An antibody Fv on an archaeal RNA polymerase, mutation by mutation

Target, DNA-directed RNA polymerase from Candidatus Aenigmatarchaeota archaeon (possibly one domain of it): MGAFRYVTNRTLADKEGNADAGRIKAFVKNGSDMLEGEYKCPGCGNEGMINQFFKRPISVKCENCGFLMKLPKLKGKK
Starting antibody Fv, heavy chain variable domain (VH) and light chain variable domain (VL): VH: QVQLVQSGAEVKKPGSSVKVSCKASGGNFDLLVISWVRQAPGQGLEWMGGIDLFSGTTNYAQKFQGRVTITADESTSTAYMELSSLRSEDTAVYYCARNKAGSFDPYIAYWGRGTLVTVSS VL: DIQMTQSPSTLSASVGDRVTITCRASEGISNDLAWYQQKPGKAPKLLIYKASSLASGVPSRFSGSRSGTEFTLTISSLQPDDFATYYCQQYYSSIWTFGGGTKVEIK

Residues are numbered sequentially along each chain shown. The site lies mostly on target strands, with Phe4 in a loop beside them. It mixes greasy side chains (Phe4, Val7, Phe27, Met49) with positive ones (Arg23, Lys25, Lys29, Lys40) and negative ones (Glu36, Glu38, Glu47). The starting design meets it through VH alone. In CDR-H1, Asn28 hydrogen-bonds to target Glu36, Asp30 forms a salt bridge with Lys29 and packs against Phe4 and Phe27, and Leu31 covers Lys25, Phe27, Gly37 and Glu38. In CDR-H2, Phe54 packs from Asn9 to Phe27. In CDR-H3, the Gly102 backbone hydrogen-bonds to Glu38, and Phe104 spreads over Arg23 to Lys25 and Glu38 to Lys40. Every structure and outcome here is computed; nobody has measured the binding. Each trial changes the parent, the best design so far.

Trial 1 is VH D30N, in CDR-H1. Predicted binding is improved, and Asn30 joins the parent. Asp30 packs on target Phe4 and Phe27 and pairs with Lys29; Asn30 keeps the packing and loses the salt bridge. That loss alone would argue against the mutation, so the contacts do not explain the gain. Perhaps a neutral side chain sits more easily beside two phenylalanines.

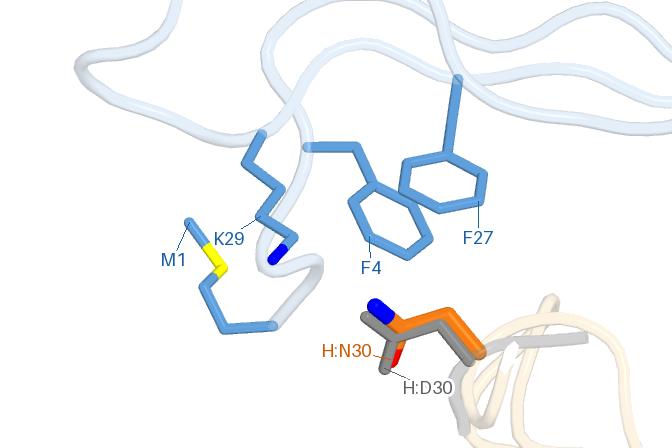
VH D30N, with the old side chain in gray, the new one in orange and target residues Phe4, Phe27 and Lys29 among those in blue. The close-ups each come from a single predicted structure, whose polar contacts are dashed; the text counts only contacts that most of the models share.

Trial 2 is VH N30S/L31A/G102A, two mutations in CDR-H1 and one in CDR-H3. This variant is predicted to bind far worse, and the parent stands. In the parent, Asn30 packs on target Phe4 and Phe27, Leu31 covers Lys25, Phe27, Gly37 and Glu38, and the Gly102 backbone hydrogen-bonds to Glu38. The model finds no reliable placement for the variant, so its new contacts cannot be read. Shrinking Leu31 to alanine probably costs nonpolar surface, but the three changes cannot be separated.

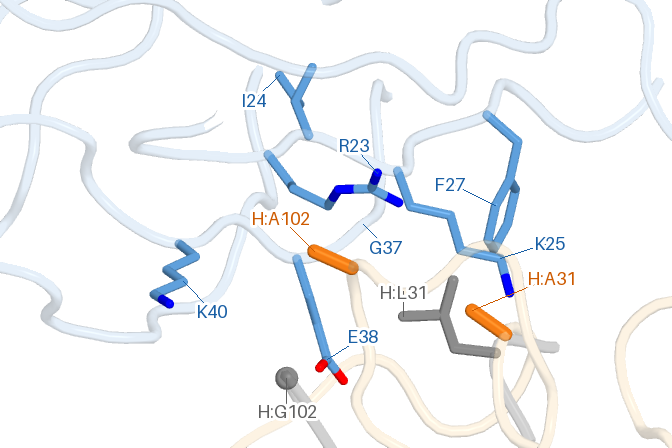
VH L31A and G102A near target residues Lys25, Phe27, Gly37 and Glu38.

Trial 3 is VH G102I, in CDR-H3. The change is computed to be favorable, and Ile102 enters the parent. Gly102 offers only a backbone hydrogen bond to target Glu38; Ile102 instead packs on Glu38, Tyr39, Lys40 and Glu47. Nearby, Lys100 gains a salt bridge with Glu47, and the backbones of Asn28 and Ser103 gain hydrogen bonds to Glu38 and Arg23. Phe104 gives up its packing on Ile24 and Lys25. The likely reason for the gain is that a sizable nonpolar side chain now fills space glycine left empty.

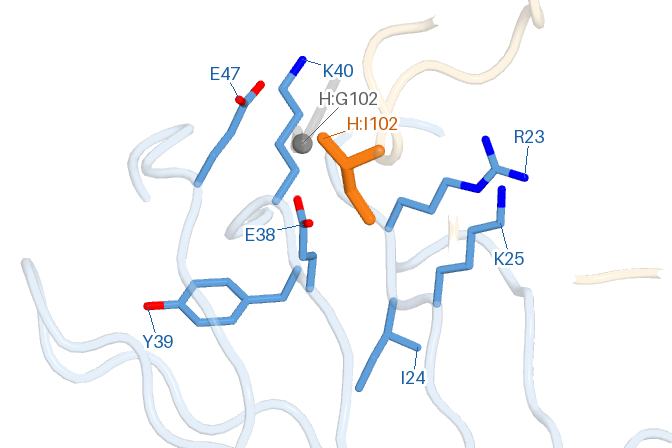
VH G102I beside target residues Glu38, Tyr39, Lys40 and Glu47.

Trial 4 is VL N31S, in CDR-L1. Predicted binding is unchanged, and the parent keeps Asn31. Neither asparagine nor serine holds a steady contact with the target, which fits the flat result: a swap between two small polar residues away from the interface has little to act on.

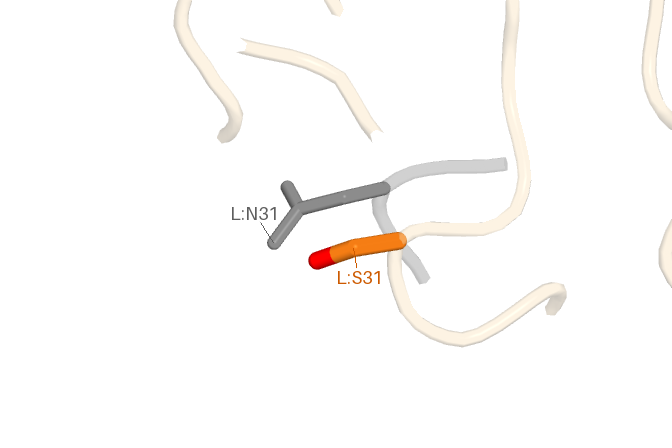
VL N31S, with no target residue close enough to be drawn.

Trial 5 is VH N30D/L31F/F104L, spanning CDR-H1 and CDR-H3. Predicted binding is greatly reduced, so none of the three is kept. The parent's Asn30 packs on target Phe4 and Phe27; Leu31 packs on Lys25, Phe27, Gly37 and Glu38 and adds a backbone hydrogen bond to Lys25; Phe104 rests on Thr11 and Arg23. The variant has no trustworthy modelled pose. Phe104 may be missed for its aromatic ring, but the blame cannot be divided among the three.

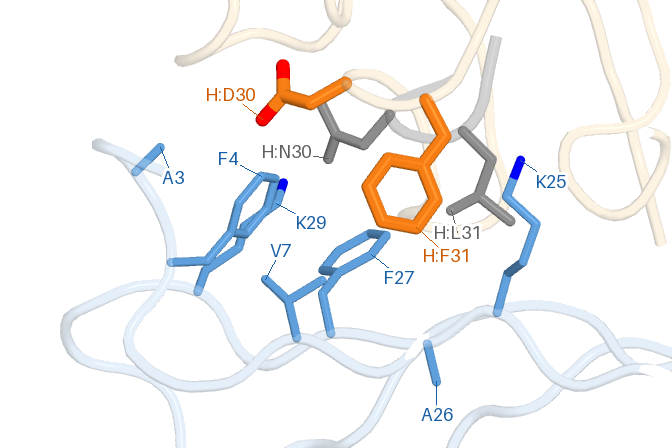
VH N30D and L31F around target residues Phe4, Lys25, Phe27 and Lys29.

Trial 6 is VH A101L, in CDR-H3. The variant is predicted to bind worse, and Ala101 stays. Ala101 makes a backbone hydrogen bond to target Lys25; Leu101 packs on Met49 instead. The Ile102 backbone gains a hydrogen bond to Glu38, but the backbone bonds from Asn28 to Glu38 and from Ser103 to Arg23 disappear, as does Phe104's packing on Thr11. The new greasy contact seems not to repay those losses.

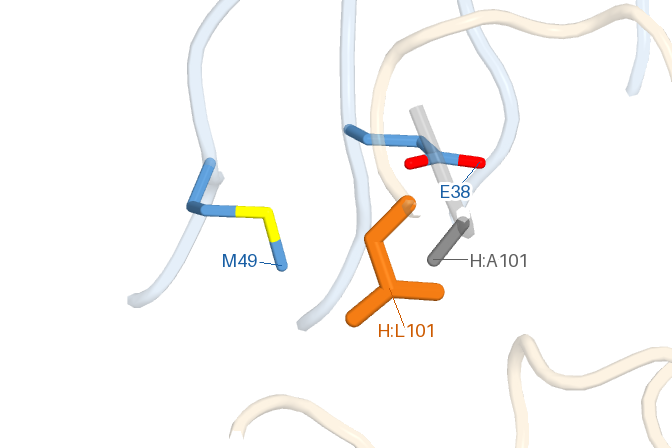
VH A101L near target residues Glu38 and Met49, with the old binder laid onto the new pose.

Trial 7 is VH L31N/S55N/S103Y, one mutation in each heavy-chain CDR. It is computed to be strongly unfavorable, and the parent is unchanged. Leu31 has the broad packing and backbone bond already described, Ser55 only grazes target Met1, and the Ser103 backbone hydrogen-bonds to Arg23. No dependable pose emerges for the variant. Polar Asn31 is a poor match for Phe27, a plausible part of the cause, though the larger Tyr103 could matter too.

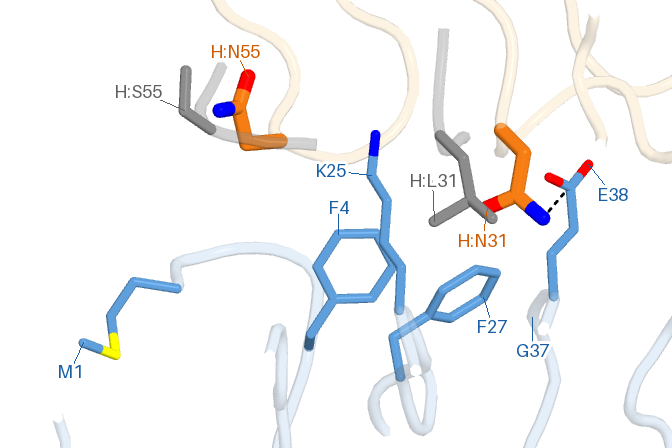
VH L31N and S55N near target residues Met1, Lys25, Phe27 and Glu38.

Trial 8 is VH L31R/A101S/F104Y, again across CDR-H1 and CDR-H3. Predicted binding falls sharply, and all three mutations are dropped. The parent uses Leu31 for packing around target Phe27, the backbones of Leu31 and Ala101 for hydrogen bonds to Lys25, and Phe104 for packing on Thr11 and Arg23. The variant's pose is too uncertain to interpret. Arg31 would bring positive charge close to Lys25, a possible source of repulsion, but the trial does not isolate it.

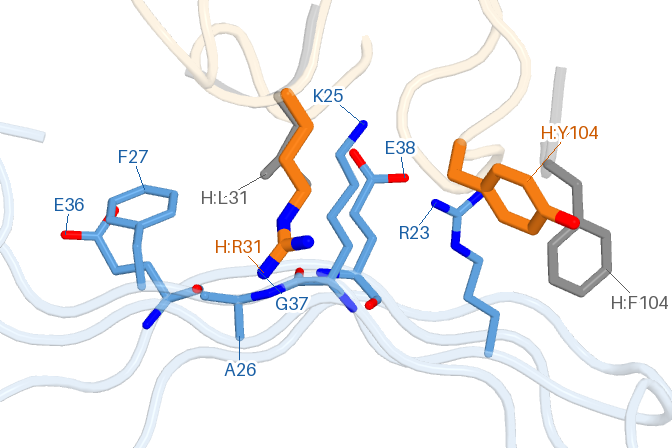
VH L31R and F104Y near target residues Arg23, Lys25, Phe27 and Glu38, with the variant laid onto the earlier design's pose.

Trial 9 is VH F54H, in CDR-H2. Predicted binding is reduced, and Phe54 remains. Phe54 packs on target Val7, Asn9, Lys25 and Phe27. His54 keeps all of these but Asn9, and its side chain adds a hydrogen bond to the backbone of Ala26; elsewhere, Asn28 loses its bond to Glu36. Histidine is smaller and more polar than phenylalanine, which probably suits this greasy patch less well.

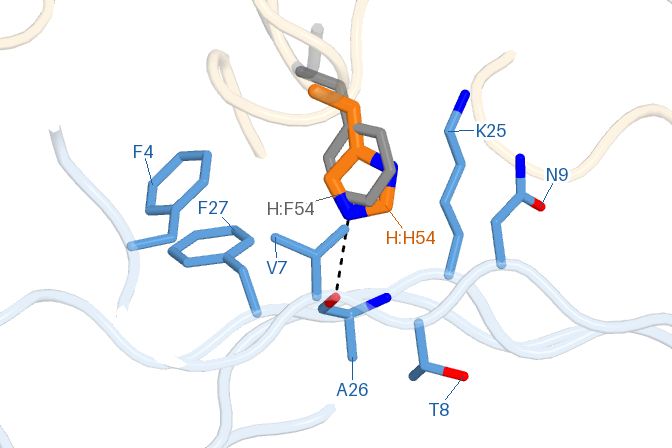
VH F54H over target residues Val7, Asn9, Lys25, Ala26 and Phe27.

Trial 10 is VH N28D, in CDR-H1. This mutation is predicted to bind far worse, so Asn28 stays. Asn28 packs on target Phe27, hydrogen-bonds to Glu36 and adds a backbone hydrogen bond to Glu38. With Asp28 the model settles on no convincing pose. The change is nearly one of charge alone, and a negative side chain beside two glutamates is likely to be repelled.

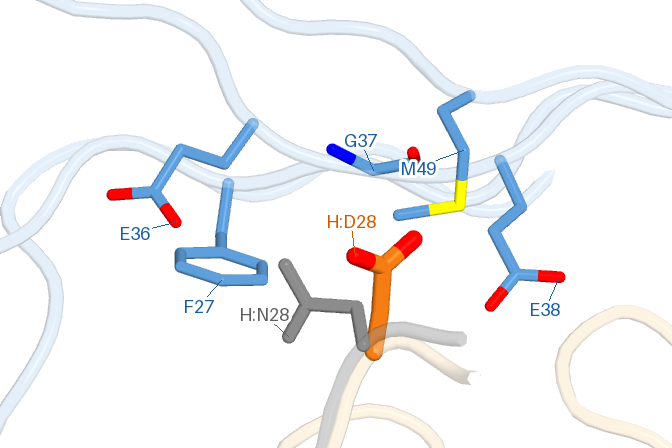
VH N28D beside target residues Phe27, Glu36 and Glu38, with the variant laid onto the earlier design's pose.

Trial 11 is VH G27Y, at the start of CDR-H1. It is computed to be highly unfavorable, and Gly27 is retained. Gly27 makes only slight contact with target Glu38 and Met49. Tyr27 packs on Glu38, yet the neighboring Asn28 loses its hydrogen bond to Glu36. The bulky ring may crowd this spot, so its added contact comes at a price.

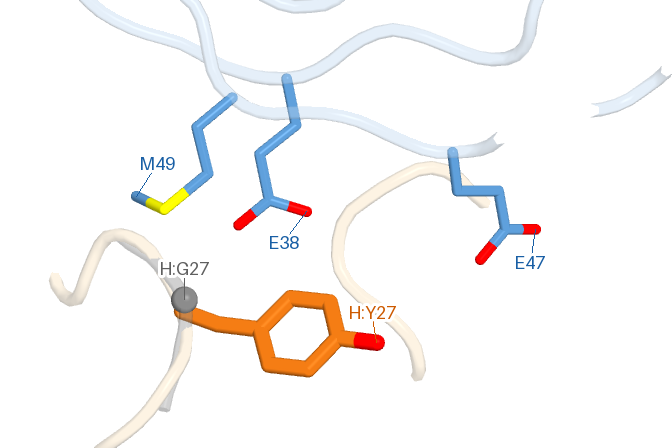
VH G27Y near target residues Glu38, Glu47 and Met49.

Trial 12 is VH A101L/I102P with VL N31S. Predicted binding is improved, and all three mutations pass into the parent. The pose shifts. Leu101 trades a backbone hydrogen bond to target Lys25 for packing on Met49, while Pro102 packs on Glu38, Glu47, Gly48 and Met49 where Ile102 had covered Glu38 to Lys40 and Glu47. Ser103 now hydrogen-bonds to Lys25 and Glu38, with a further backbone bond to Glu38. Lost are its backbone bond to Arg23, the Asn28 backbone bond to Glu38 and the Lys100 salt bridge with Glu47. VL residue 31 still has no steady contact. A101L did poorly alone beside Ile102, so the gain seems to depend on the combination; I102P has not been tested by itself.

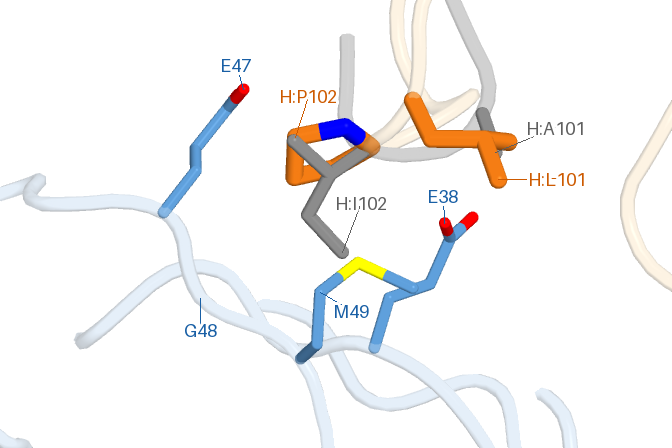
VH A101L and I102P around target residues Glu38, Glu47, Gly48 and Met49, with the old binder laid onto the new pose.

Trial 13 is VH L31K, in CDR-H1. The variant is predicted to bind far worse, and Leu31 holds its place. Leu31 packs on target Lys25, Phe27, Gly37 and Glu38; Lys31 yields no reliable pose. Here the position is tested alone. A charged side chain probably pairs badly with Phe27 and Lys25, even with Glu38 close by.

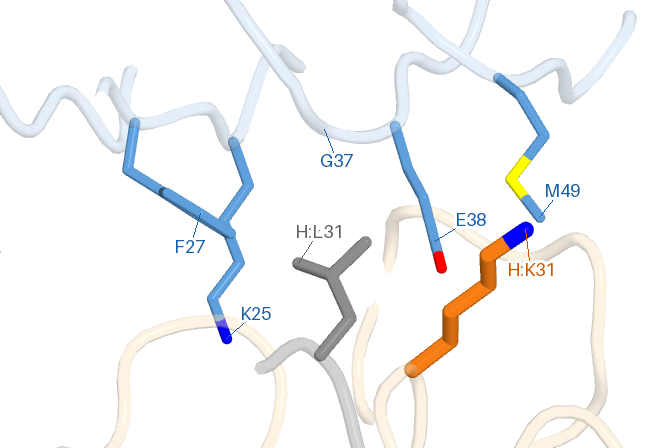
VH L31K near target residues Lys25, Phe27, Gly37 and Glu38.

Trial 14 is VH L101A/P102G with VL D32Y. Predicted binding drops steeply, and the parent stays as it is. Ala101 merely grazes target Glu38 where Leu101 packed on Met49, and Gly102 keeps just a backbone hydrogen bond to Glu38 in place of proline's packing. Ser103 loses its bonds to Lys25 and Glu38, while Phe104 gains packing on Ile24. VL residue 32 has no steady contact before or after. Lost nonpolar bulk at the CDR-H3 tip is the likeliest reason, with the two VH changes inseparable.

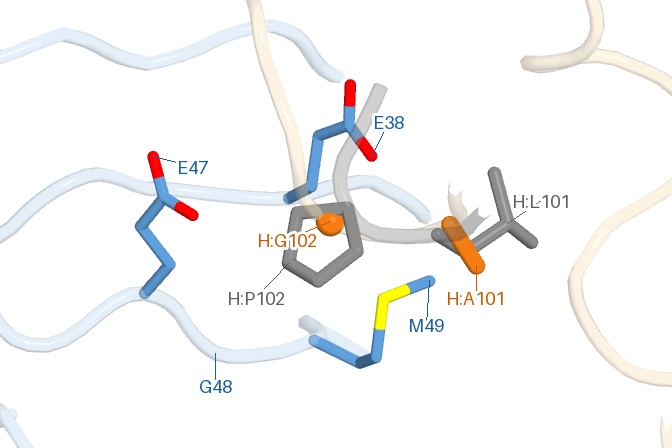
VH L101A and P102G near target residues Glu38, Glu47, Gly48 and Met49.

Trial 15 is VH F54I/L101I/P102I. It is predicted to bind worse, and no mutation is adopted. Ile54 packs on target Phe4, Val7 and Phe27 but leaves Asn9 and Lys25. Ile101 swaps Met49 for Glu38 and a backbone bond to Lys25; Ile102 packs from Arg23 to Glu47 and adds a backbone bond to Arg23. The pose shifts, and the hydrogen bond from Asn28 to Glu36 is lost, as are the Ser103 bond to Lys25 and backbone bond to Glu38. New backbone bonds, Asn28 to Glu38 and Ser103 to Lys25, do not appear to compensate. Losing the aromatic ring at 54 may contribute.

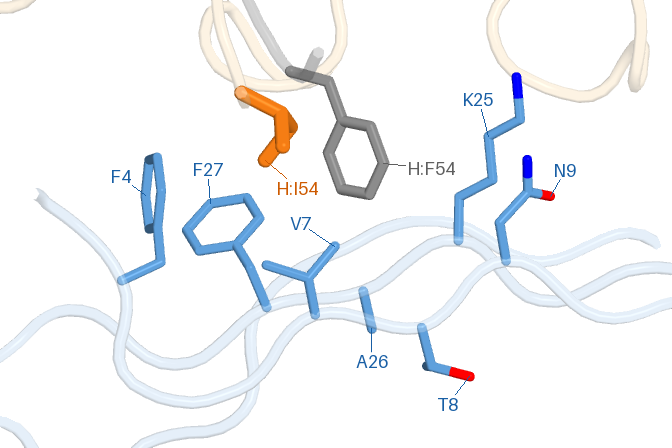
VH F54I over target residues Phe4, Val7, Asn9, Lys25 and Phe27.

Trial 16 is VH P102R/S103W/F104D, all in CDR-H3. Predicted binding is greatly reduced, and the parent is kept. Arg102 forms salt bridges with target Glu38 and Glu47, and Trp103 packs on Arg23, Lys40 and Glu47 in place of serine's hydrogen bonds to Lys25 and Glu38. Asp104, however, has no steady contact, whereas Phe104 packed on Arg23, Lys25, Glu38, Tyr39, Lys40 and Glu47. Leu101 also moves from Met49 to Glu38, and Phe54 leaves Asn9. The loss of that large aromatic surface probably outweighs the new charge pairs, although the mutations came together.

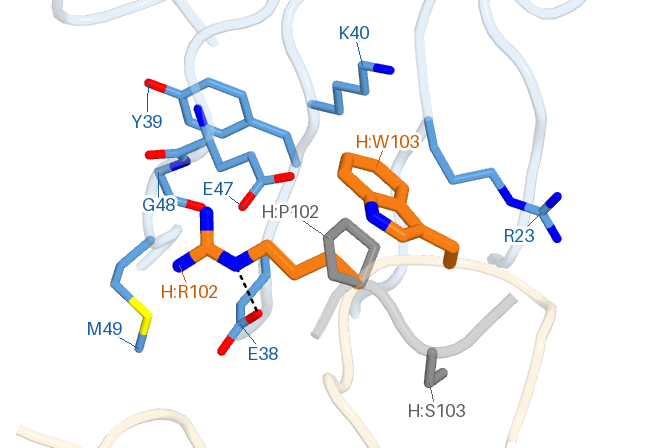
VH P102R and S103W near target residues Arg23, Glu38, Lys40 and Glu47, with the old binder laid onto the new pose.

The best design is therefore the parent from trial 12. It differs from the start by VH D30N/A101L/G102P and VL N31S, and is predicted to bind far better than the start.

Final design, VH and VL: VH: QVQLVQSGAEVKKPGSSVKVSCKASGGNFNLLVISWVRQAPGQGLEWMGGIDLFSGTTNYAQKFQGRVTITADESTSTAYMELSSLRSEDTAVYYCARNKLPSFDPYIAYWGRGTLVTVSS VL: DIQMTQSPSTLSASVGDRVTITCRASEGISSDLAWYQQKPGKAPKLLIYKASSLASGVPSRFSGSRSGTEFTLTISSLQPDDFATYYCQQYYSSIWTFGGGTKVEIK

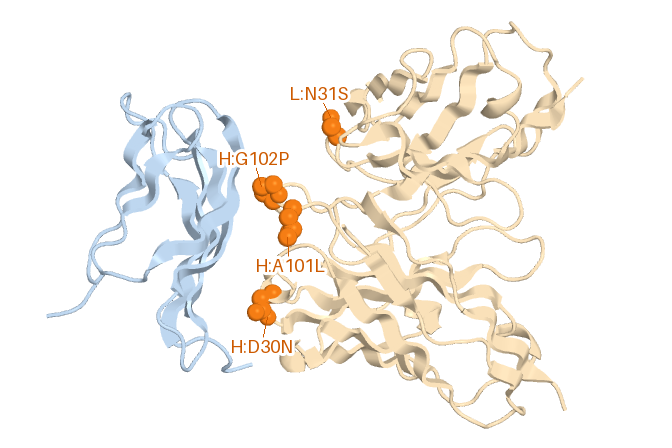
The whole final complex, with the target in pale blue, the binder in pale orange and the side chains that differ from the start as orange spheres.

What does this target want from a binder? The predictions favor a heavy chain that does the work, with VL residue 31 free to vary. At VH 31 they favor leucine: lysine alone is strongly disfavored, and alanine, phenylalanine, asparagine and arginine all appear in failed combinations. At VH 28, a neutral asparagine suits target Glu36, where aspartate does not. At VH 30, asparagine is preferred to aspartate beside Phe4 and Phe27, despite the lost salt bridge with Lys29. VH 54 calls for a large aromatic, phenylalanine over histidine and probably over isoleucine, and VH 27 should stay small.

In CDR-H3, VH 102 rewards nonpolar bulk over glycine, and proline works together with Leu101 against Glu47 to Met49. Leu101 itself depends on its neighbors. Ser103 contributes hydrogen bonds to Lys25 and Glu38, and Phe104 the broadest packing; the replacements tried at both were only tested in groups, so their importance is likely rather than shown. The things to avoid are negative charge near Glu36 and Glu38, charge in place of Leu31, and the assumption that one new contact or salt bridge will pay for lost packing.